Q: The target is a DUF538 domain-containing protein from land plants (Embryophyta), with this sequence: MAEKQGAIVKKGHEEGLKMATSLLEEFGLPLGLLPLANVIEVGFVRATGYMWIMQEKKVEHDFKMISKLVGYSCDINGYIEKKRIKKLSGVKAKEFMMWPPVSEIKVDEAAPGKIHFKSLAGITKTFPVEAFALGQ

The starting design is an 84-residue minibinder: QELPDYFDTKEEIVRFFKGSMIAAIREEARRRGLDLSEEEEETGFSYIMEWVFFKFDQAGEKRFSASRILRLADRGFRRFFRNQ

Predicted starting complex, target first:
Amino acid sequence: MAEKQGAIVKKGHEEGLKMATSLLEEFGLPLGLLPLANVIEVGFVRATGYMWIMQEKKVEHDFKMISKLVGYSCDINGYIEKKRIKKLSGVKAKEFMMWPPVSEIKVDEAAPGKIHFKSLAGITKTFPVEAFALGQ
Amino acid sequence: QELPDYFDTKEEIVRFFKGSMIAAIREEARRRGLDLSEEEEETGFSYIMEWVFFKFDQAGEKRFSASRILRLADRGFRRFFRNQ
Repeated sequence: MAEKQGAIVKKGHEEGLKMATSLLEEFGLPLGLLPLANVIEVGFVRATGYMWIMQEKKVEHDFKMISKLVGYSCDINGYIEKKRIKKLSGVKAKEFMMWPPVSEIKVDEAAPGKIHFKSLAGITKTFPVEAFALGQ
Repeated sequence: QELPDYFDTKEEIVRFFKGSMIAAIREEARRRGLDLSEEEEETGFSYIMEWVFFKFDQAGEKRFSASRILRLADRGFRRFFRNQ
């Protein structure tokens, strides 16, 4: 609630998806990273980097290049900055029969072809950034 | 189902322990007066298992001793609740 003060807010799927995509582009993150389906609202607080996404139903997306199923909840939030989303909530990556929450996503500064997903437990998995391109 | 001495895959471990670990998480949350949702209980399970598997990977172990799983899971369990 306080985190949302001063936000720019876009409502509806078309405007919300457009804003989420433009944020990913501005901050140097792959444009297919957040494959949202039925967006209700996207908000962004430029002063802090706080971002939230509300969608009607959770989405499970198969990133085929890396054979990874990733879940996106109805409420996604986090802090976006250059090449990084931190304190991420609402994203879970399937491992075996578990869905560990992702707490941070970061494009590697030294090796920009690599992207890192850090779980809530602090365990990091690394993938090619191309796996998350738009349309993947 | 009886606890084997060893497991051959991480998937076998997750399948075997999920029910009992979630029950243990639920009971510990109750003792602490925490109101964990079903999703938060599943998060606790995945947290503990990620910890266990990290330790096996770090040690280079390919066959998973049940007794070592239980010891590591206990530590992961305590770590999870410390952060609640």

Where do they meet?

A: The target offers loop residues F96, M97, M98, W99, P100, P101, L120 and A121, plus strand residues K92, S119 and I123, a largely hydrophobic surface. Binder helix 1 lies against target F96 to M98, while helix 2 spans most of the site. All structures and binding effects here are computed estimates that only experiments could confirm. Each candidate is built from and compared with the reference, the best design so far.

Q: Take E50M with F53L, in helix 2. E50 rests on target P100 and A121 and hydrogen-bonds to S119; F53 grazes target F96 and M98. Does this candidate retain, exceed or fall short of the reference's binding?

A: It is predicted to fall short, with no reliable bound arrangement. Losing the hydrogen bond may matter, but the two changes cannot be separated.

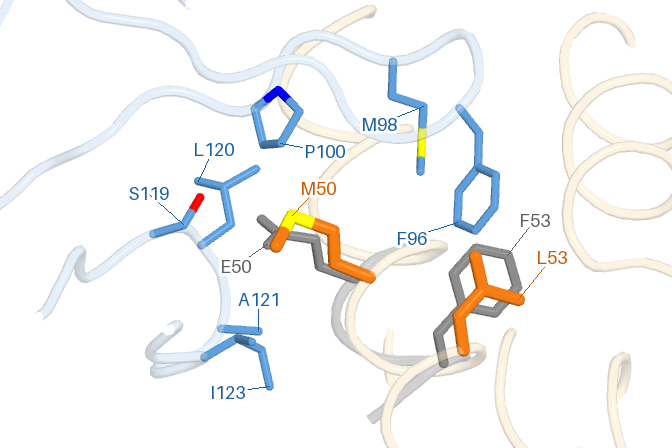
E50M and F53L near target F96, M98 and S119, with old side chains gray, new ones orange and target residues blue. Only one of the repeated predictions is pictured each time, with dashes for its possible hydrogen bonds; a bond that most other predictions lack is treated as absent in the text.

Q: F54 in helix 2 leans on target I123, and R79 in helix 3 brushes target A121. What is the outcome of F54M with R79G?

A: A predicted reduction, and the binder's placement becomes uncertain. Methionine may cover I123 less well, or glycine may loosen helix 3.

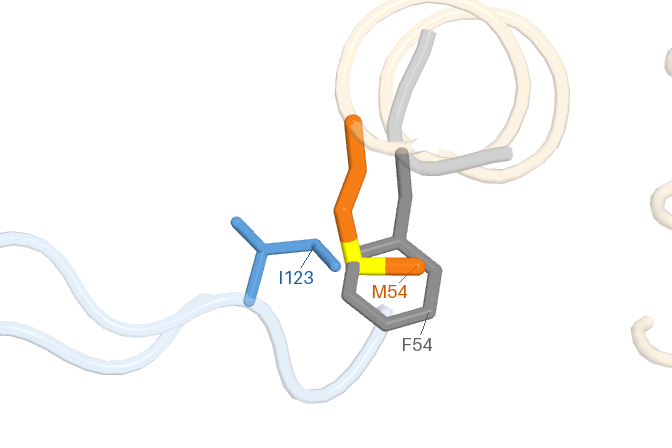
F54M beside target I123.

Q: F45L and E50A alter helix 2, where F45 presses on target M98 and E50 bonds to target S119. True or false: this candidate binds less tightly.

A: True, according to the prediction, which settles on no clear complex. Both side chains shrink, possibly costing packing as well as the hydrogen bond.

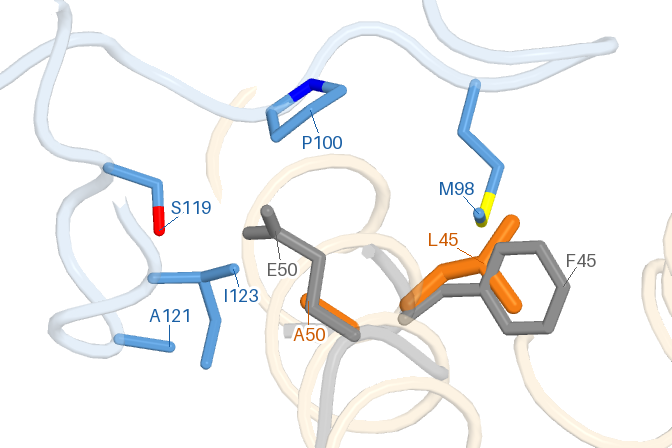
E50A and F45L near target M98, P100 and S119.

Q: K10 in helix 1 lies against target F96, which binder F53 only skims. Is the binder worse after K10A with F53L?

A: Yes, it is expected to bind worse, and its docking is unclear. Trimming both neighbors may leave target F96 poorly covered.

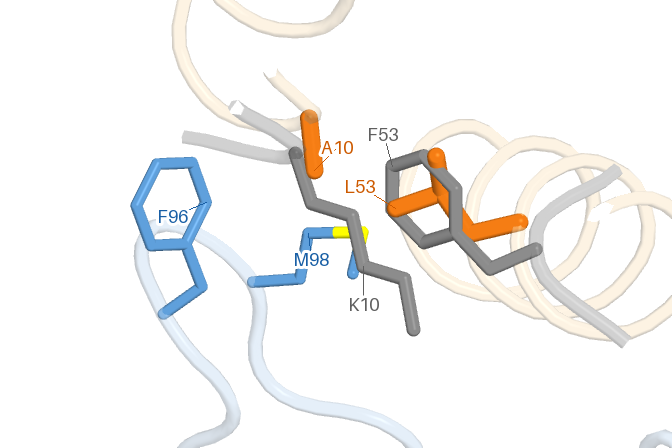
F53L and K10A near target F96 and M98.

Q: E11 in helix 1 contacts target M97, and E50 holds its bond to target S119. With E11M and E50I, does binding match, exceed or fall short of the reference?

A: It falls short in the model, with no dependable placement. Even on this oily surface, extra hydrophobicity may not repay a lost polar contact.

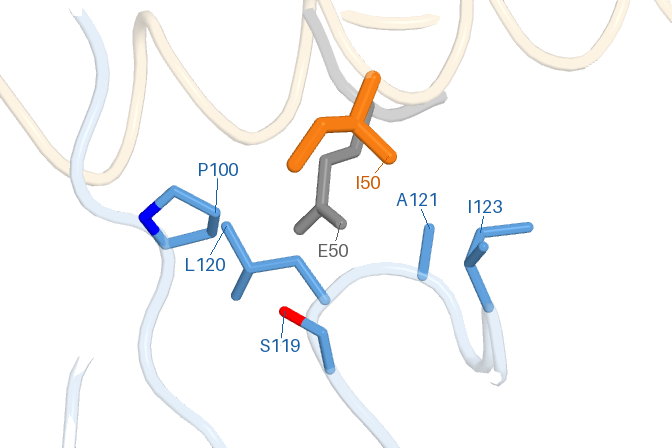
E50I near target P100, S119 and A121.

Q: S46 in helix 2 nestles against target M98 and P100. What does S46Q do to binding?

A: It reduces predicted binding and leaves the complex ill defined. Glutamine is probably too long for the space serine occupies.

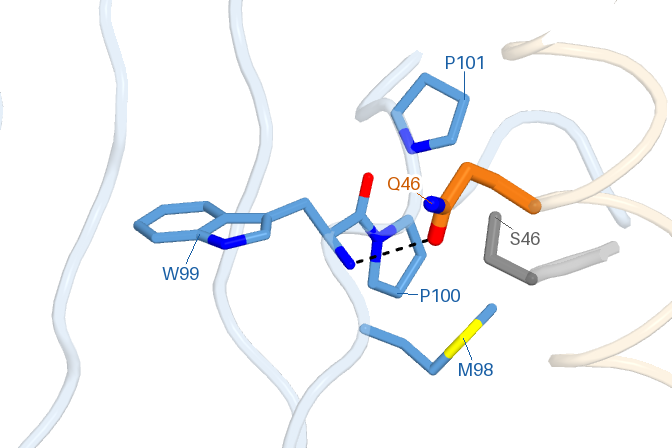
S46Q beside target M98, W99, P100 and P101.

Q: K18 in helix 1 grazes target M97, while W51 in helix 2 has no stable target contact. True or false: K18R with W51L binds less tightly.

A: False; it is predicted to bind more tightly and becomes the reference. R18 hydrogen-bonds to the backbone of target M97, and L51 settles on target A121. Arginine's reach and leucine's more compact shape could each contribute.

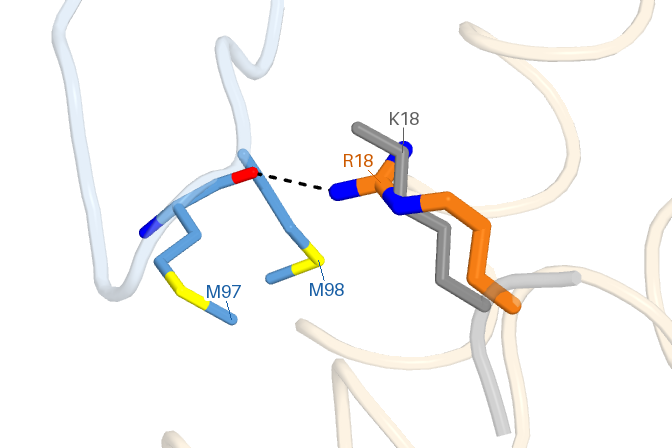
K18R beside target M97 and M98.

Q: Consider V14F in helix 1 with T43Y, M49W and E50M in helix 2. V14 and M49 touch target M98, T43 touches target P101, and E50 now meets target P100, I123 and S119. Is this a worse binder?

A: Yes, far worse by prediction, with no trustworthy bound structure. Three bulky rings may crowd the interface, and methionine cannot replace glutamate's hydrogen bond.

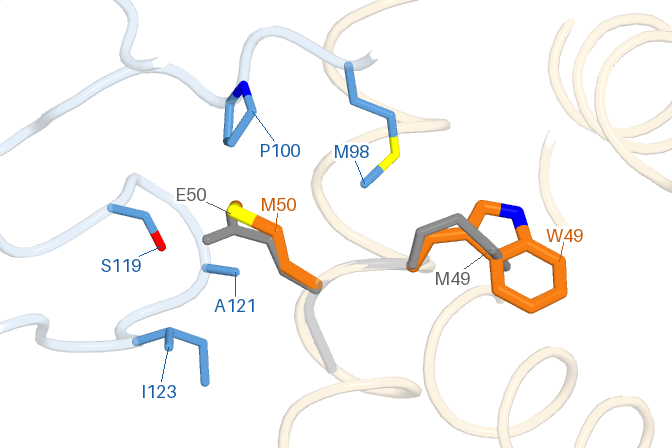
E50M and M49W, laid onto the earlier design's pose, near target M98, P100 and S119.

Q: Neither L36, in a loop, nor S67, in helix 3, consistently touches the target. Does L36F with S67A retain, exceed or fall short of the reference's binding?

A: It roughly retains it in the model. The new residues make no lasting contact either, which probably explains the result. Neither change is kept.

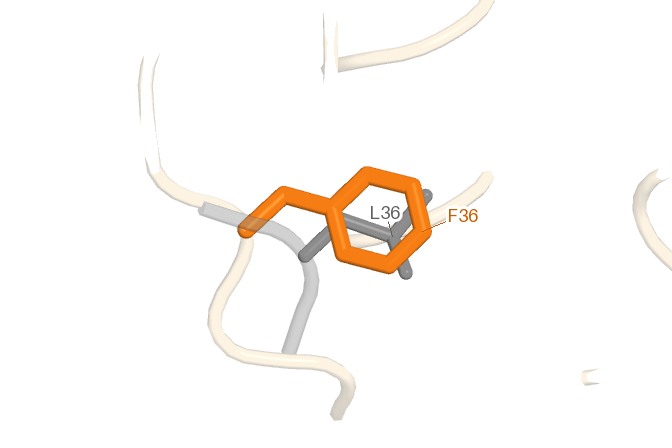
L36F, with no target residue close enough to draw.

Q: In helix 2, T43 touches target P101, S46 target M98 and P100, and M49 target M98; F56 has no regular partner on the target. What is the outcome of T43D, S46A, M49F and F56M?

A: A predicted improvement, and all four enter the reference. D43 keeps target P101 and adds a salt bridge to K92. A46 sits on target P100, F49 covers target M98, and M56 stays unengaged. Charge pairing and snug nonpolar packing are plausible reasons, though no single change can take the credit.

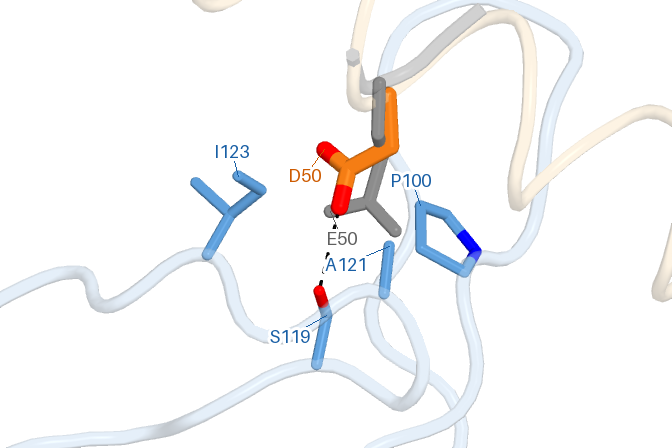
E50D near target P100, S119, A121 and I123.

Q: That leaves out the candidate that comes just before those four changes, built on the reference carrying only K18R and W51L. It combines E11Q, V14A and R15M in helix 1 with E50D. E11 contacts target M97, R15 brushes it, V14 meets target M98, and E50 bonds to target S119. What is its outcome against that earlier reference?

A: A large predicted reduction, with no convincing placement, so none of its changes is kept. Aspartate preserves the charge but may be too short to reach target S119, and the helix 1 changes may also cost packing. The reference from here on includes T43D, S46A, M49F and F56M.

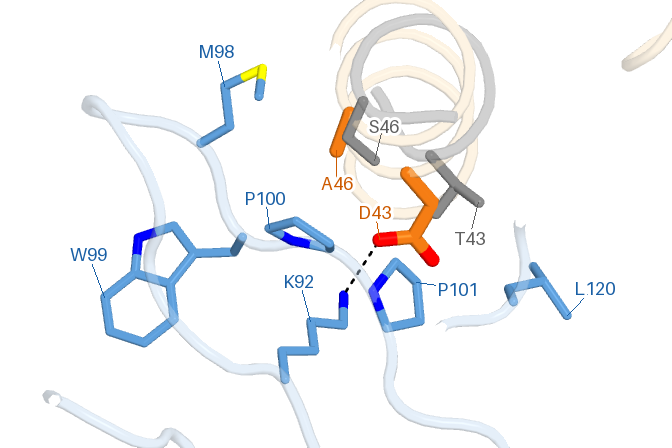
S46A and T43D near target K92, M98, P100 and P101.

Q: F45 in helix 2 still presses on target M98. True or false: F45V binds less tightly than the reference.

A: True, predicted binding is far weaker. V45 scarcely reaches M98, and binder F53 loses its packing against target F96. This lone change suggests that position 45 needs a large side chain to seat the helix.

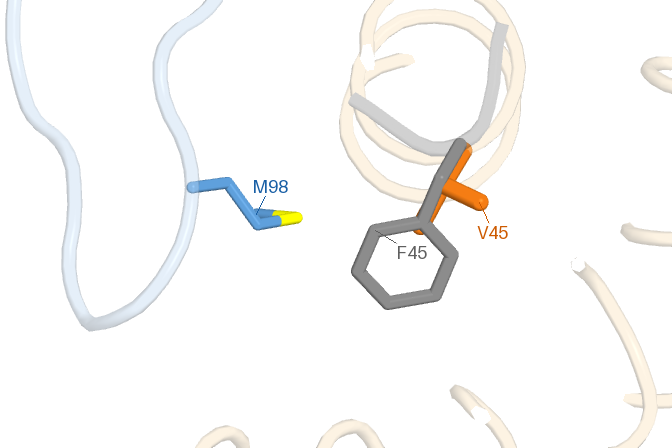
F45V beside target M98.

Q: D5, in a binder loop, has no persistent target contact. Is the binder worse after D5A?

A: No, it is predicted to bind better, and D5A joins the reference. A5 is just as unengaged, so the contacts do not explain the gain.

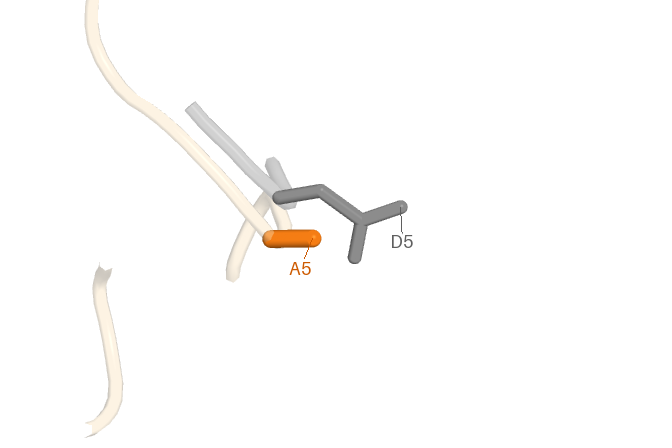
D5A, with no target residue close enough to draw.

Q: A24 in helix 1 also lacks a stable target contact. Does A24R retain, exceed or fall short of the reference's binding?

A: It exceeds it by a wide predicted margin and is carried forward. R24 gains no steady partner on the target. An effect on the binder's own fold or charge is conceivable, but the contacts offer no explanation.

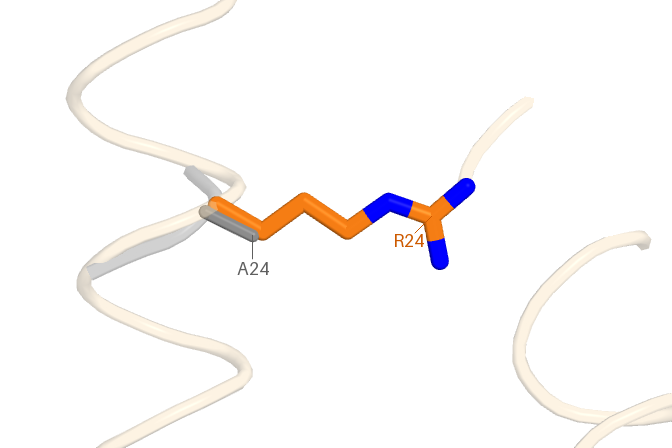
A24R, with no target residue near enough to show.

Q: E50 lies against target P100 and I123 while bonding to S119. What is the outcome of E50R alone?

A: A large computed reduction. R50 touches target I123 and forms a salt bridge with target E95, but loses the S119 bond and sits near the positive target K125. Binder V14 also comes off target M98. Repulsion and lost contacts probably outweigh the new bridge.

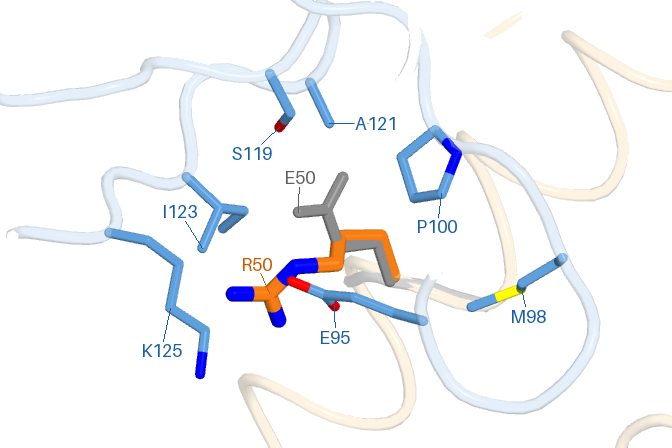
E50R among target E95, S119, I123 and K125.

Q: In helix 2, F45 covers target M98 and F54 covers target I123. True or false: F45A with F54M binds less tightly.

A: True, much less tightly in the model. M54 still meets target I123, but A45 makes no lasting contact. Binder E11 loses target F96 and M97, and R18 loses its backbone bond. Given F45V, the missing ring at 45 is the likelier cause.

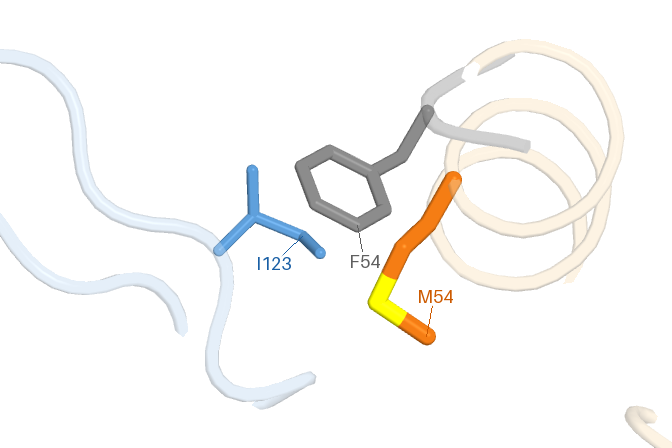
F54M next to target I123.

Q: R18K, A46S, L51W and M56F restore four starting residues. R18 bonds to the target M97 backbone, A46 touches target M98 and P100, L51 touches target A121 and I123, and M56 has no steady contact. Is this a worse binder?

A: Yes, it is expected to bind far worse. K18 only grazes target M97, S46 keeps just target P100, W51 merely brushes target I123, and F56 remains unengaged. This supports the earlier changes as a group without ranking them.

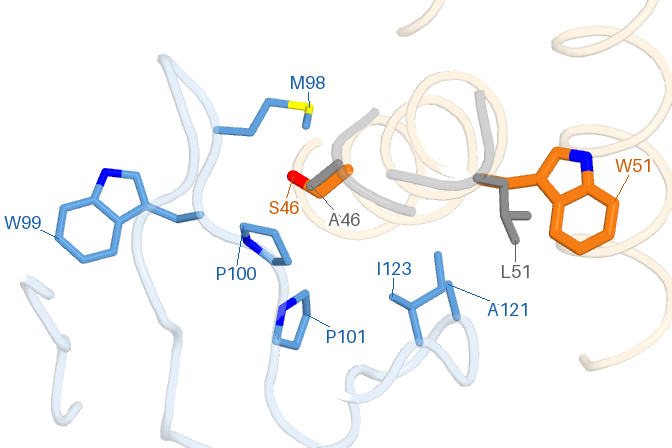
A46S and L51W near target M98, P100, A121 and I123.

Q: K10 rests on target F96. In helix 2, A46 meets target M98 and P100, Y47 target L120 and A121, and F54 target I123. With K10V, A46F, Y47V and F54W, does binding match, exceed or fall short of the reference?

A: It is predicted to fall short. V10 loses contact, and F46 lies on target M98 and W99 instead of P100. V47 touches target P101, L120 and A121, and W54 keeps target I123. Binder E11 and F53 lose target F96, while L51 loses target I123. Bulk at 46 may shift the binder, though the other changes could too.

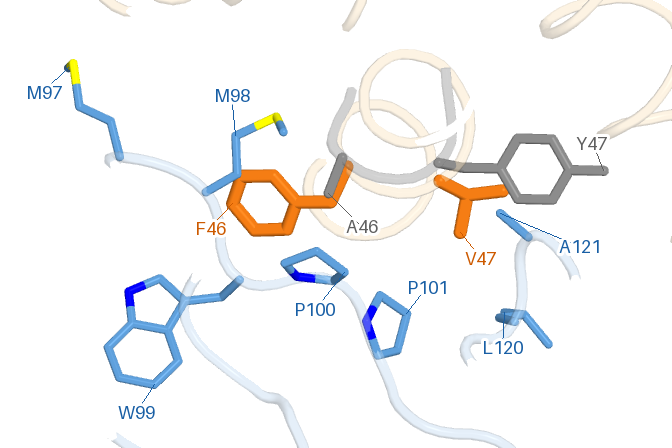
A46F and Y47V near target M98, W99, P101 and L120.

Q: E11 touches target F96 and M97, E50 bonds to target S119, and L51 and F54 both meet target I123. What is the outcome of E11Q, E50F, L51G and F54Y?

A: A large predicted reduction. Q11 keeps only target M97. F50 spreads over target E95, P100, S119, I123 and K125 without the hydrogen bond. G51 hardly reaches target I123, Y54 stays on it, and binder R79 loses a hydrogen bond to the target A121 backbone. Broader packing may not replace those bonds, and glycine may weaken helix 2.

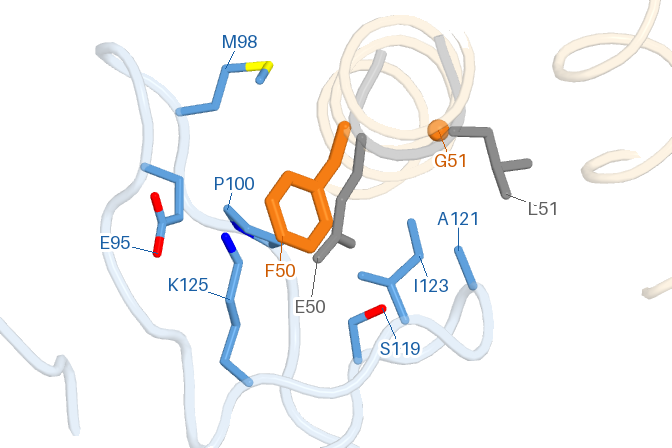
E50F and L51G near target P100, S119, I123 and K125.

Q: Which design comes out best overall?

A: The one carrying D5A, K18R, A24R, T43D, S46A, M49F, W51L and F56M. It has a confidently modelled interface and is predicted to bind far better than the start. Its sequence is: QELPAYFDTKEEIVRFFRGSMIARIREEARRRGLDLSEEEEEDGFAYIFELVFFKMDQAGEKRFSASRILRLADRGFRRFFRNQ

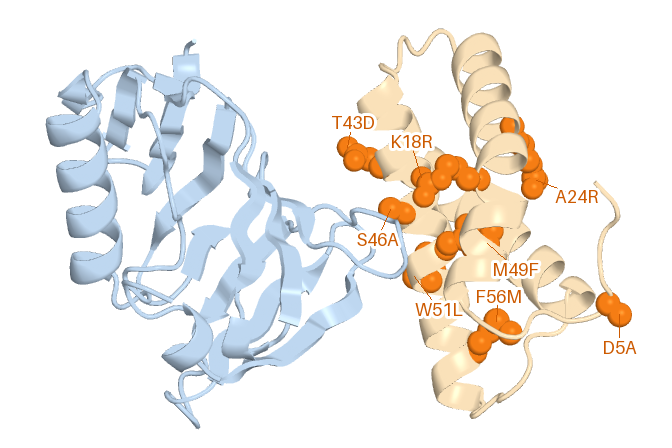
The final complex, with the target pale blue, the binder pale orange and side chains that differ from the start as orange spheres.

Q: What does this target want from a binder?

A: The predictions favor hydrophobic cover for target F96 to M98, supplied by binder V14, F45, F49 and F53, with K10, E11 and R15 alongside. They favor a small residue at 46 against target M98 and P100, and Y47, L51 and F54 across target L120, A121 and I123.

Polar contacts complete the fit: binder E50 to target S119, binder E39 and D43 to target K92, and binder R18 and R79 to the backbones of target M97 and A121, respectively. Binder A5 and R24 are also favored, for reasons the contacts do not reveal.

The predictions disfavor shrinking F45, enlarging residue 46 and replacing E50, where every candidate with a substitution fares worse. Each of those warnings has a single change behind it; the other interface preferences rest on grouped changes or modelled contacts and are less certain.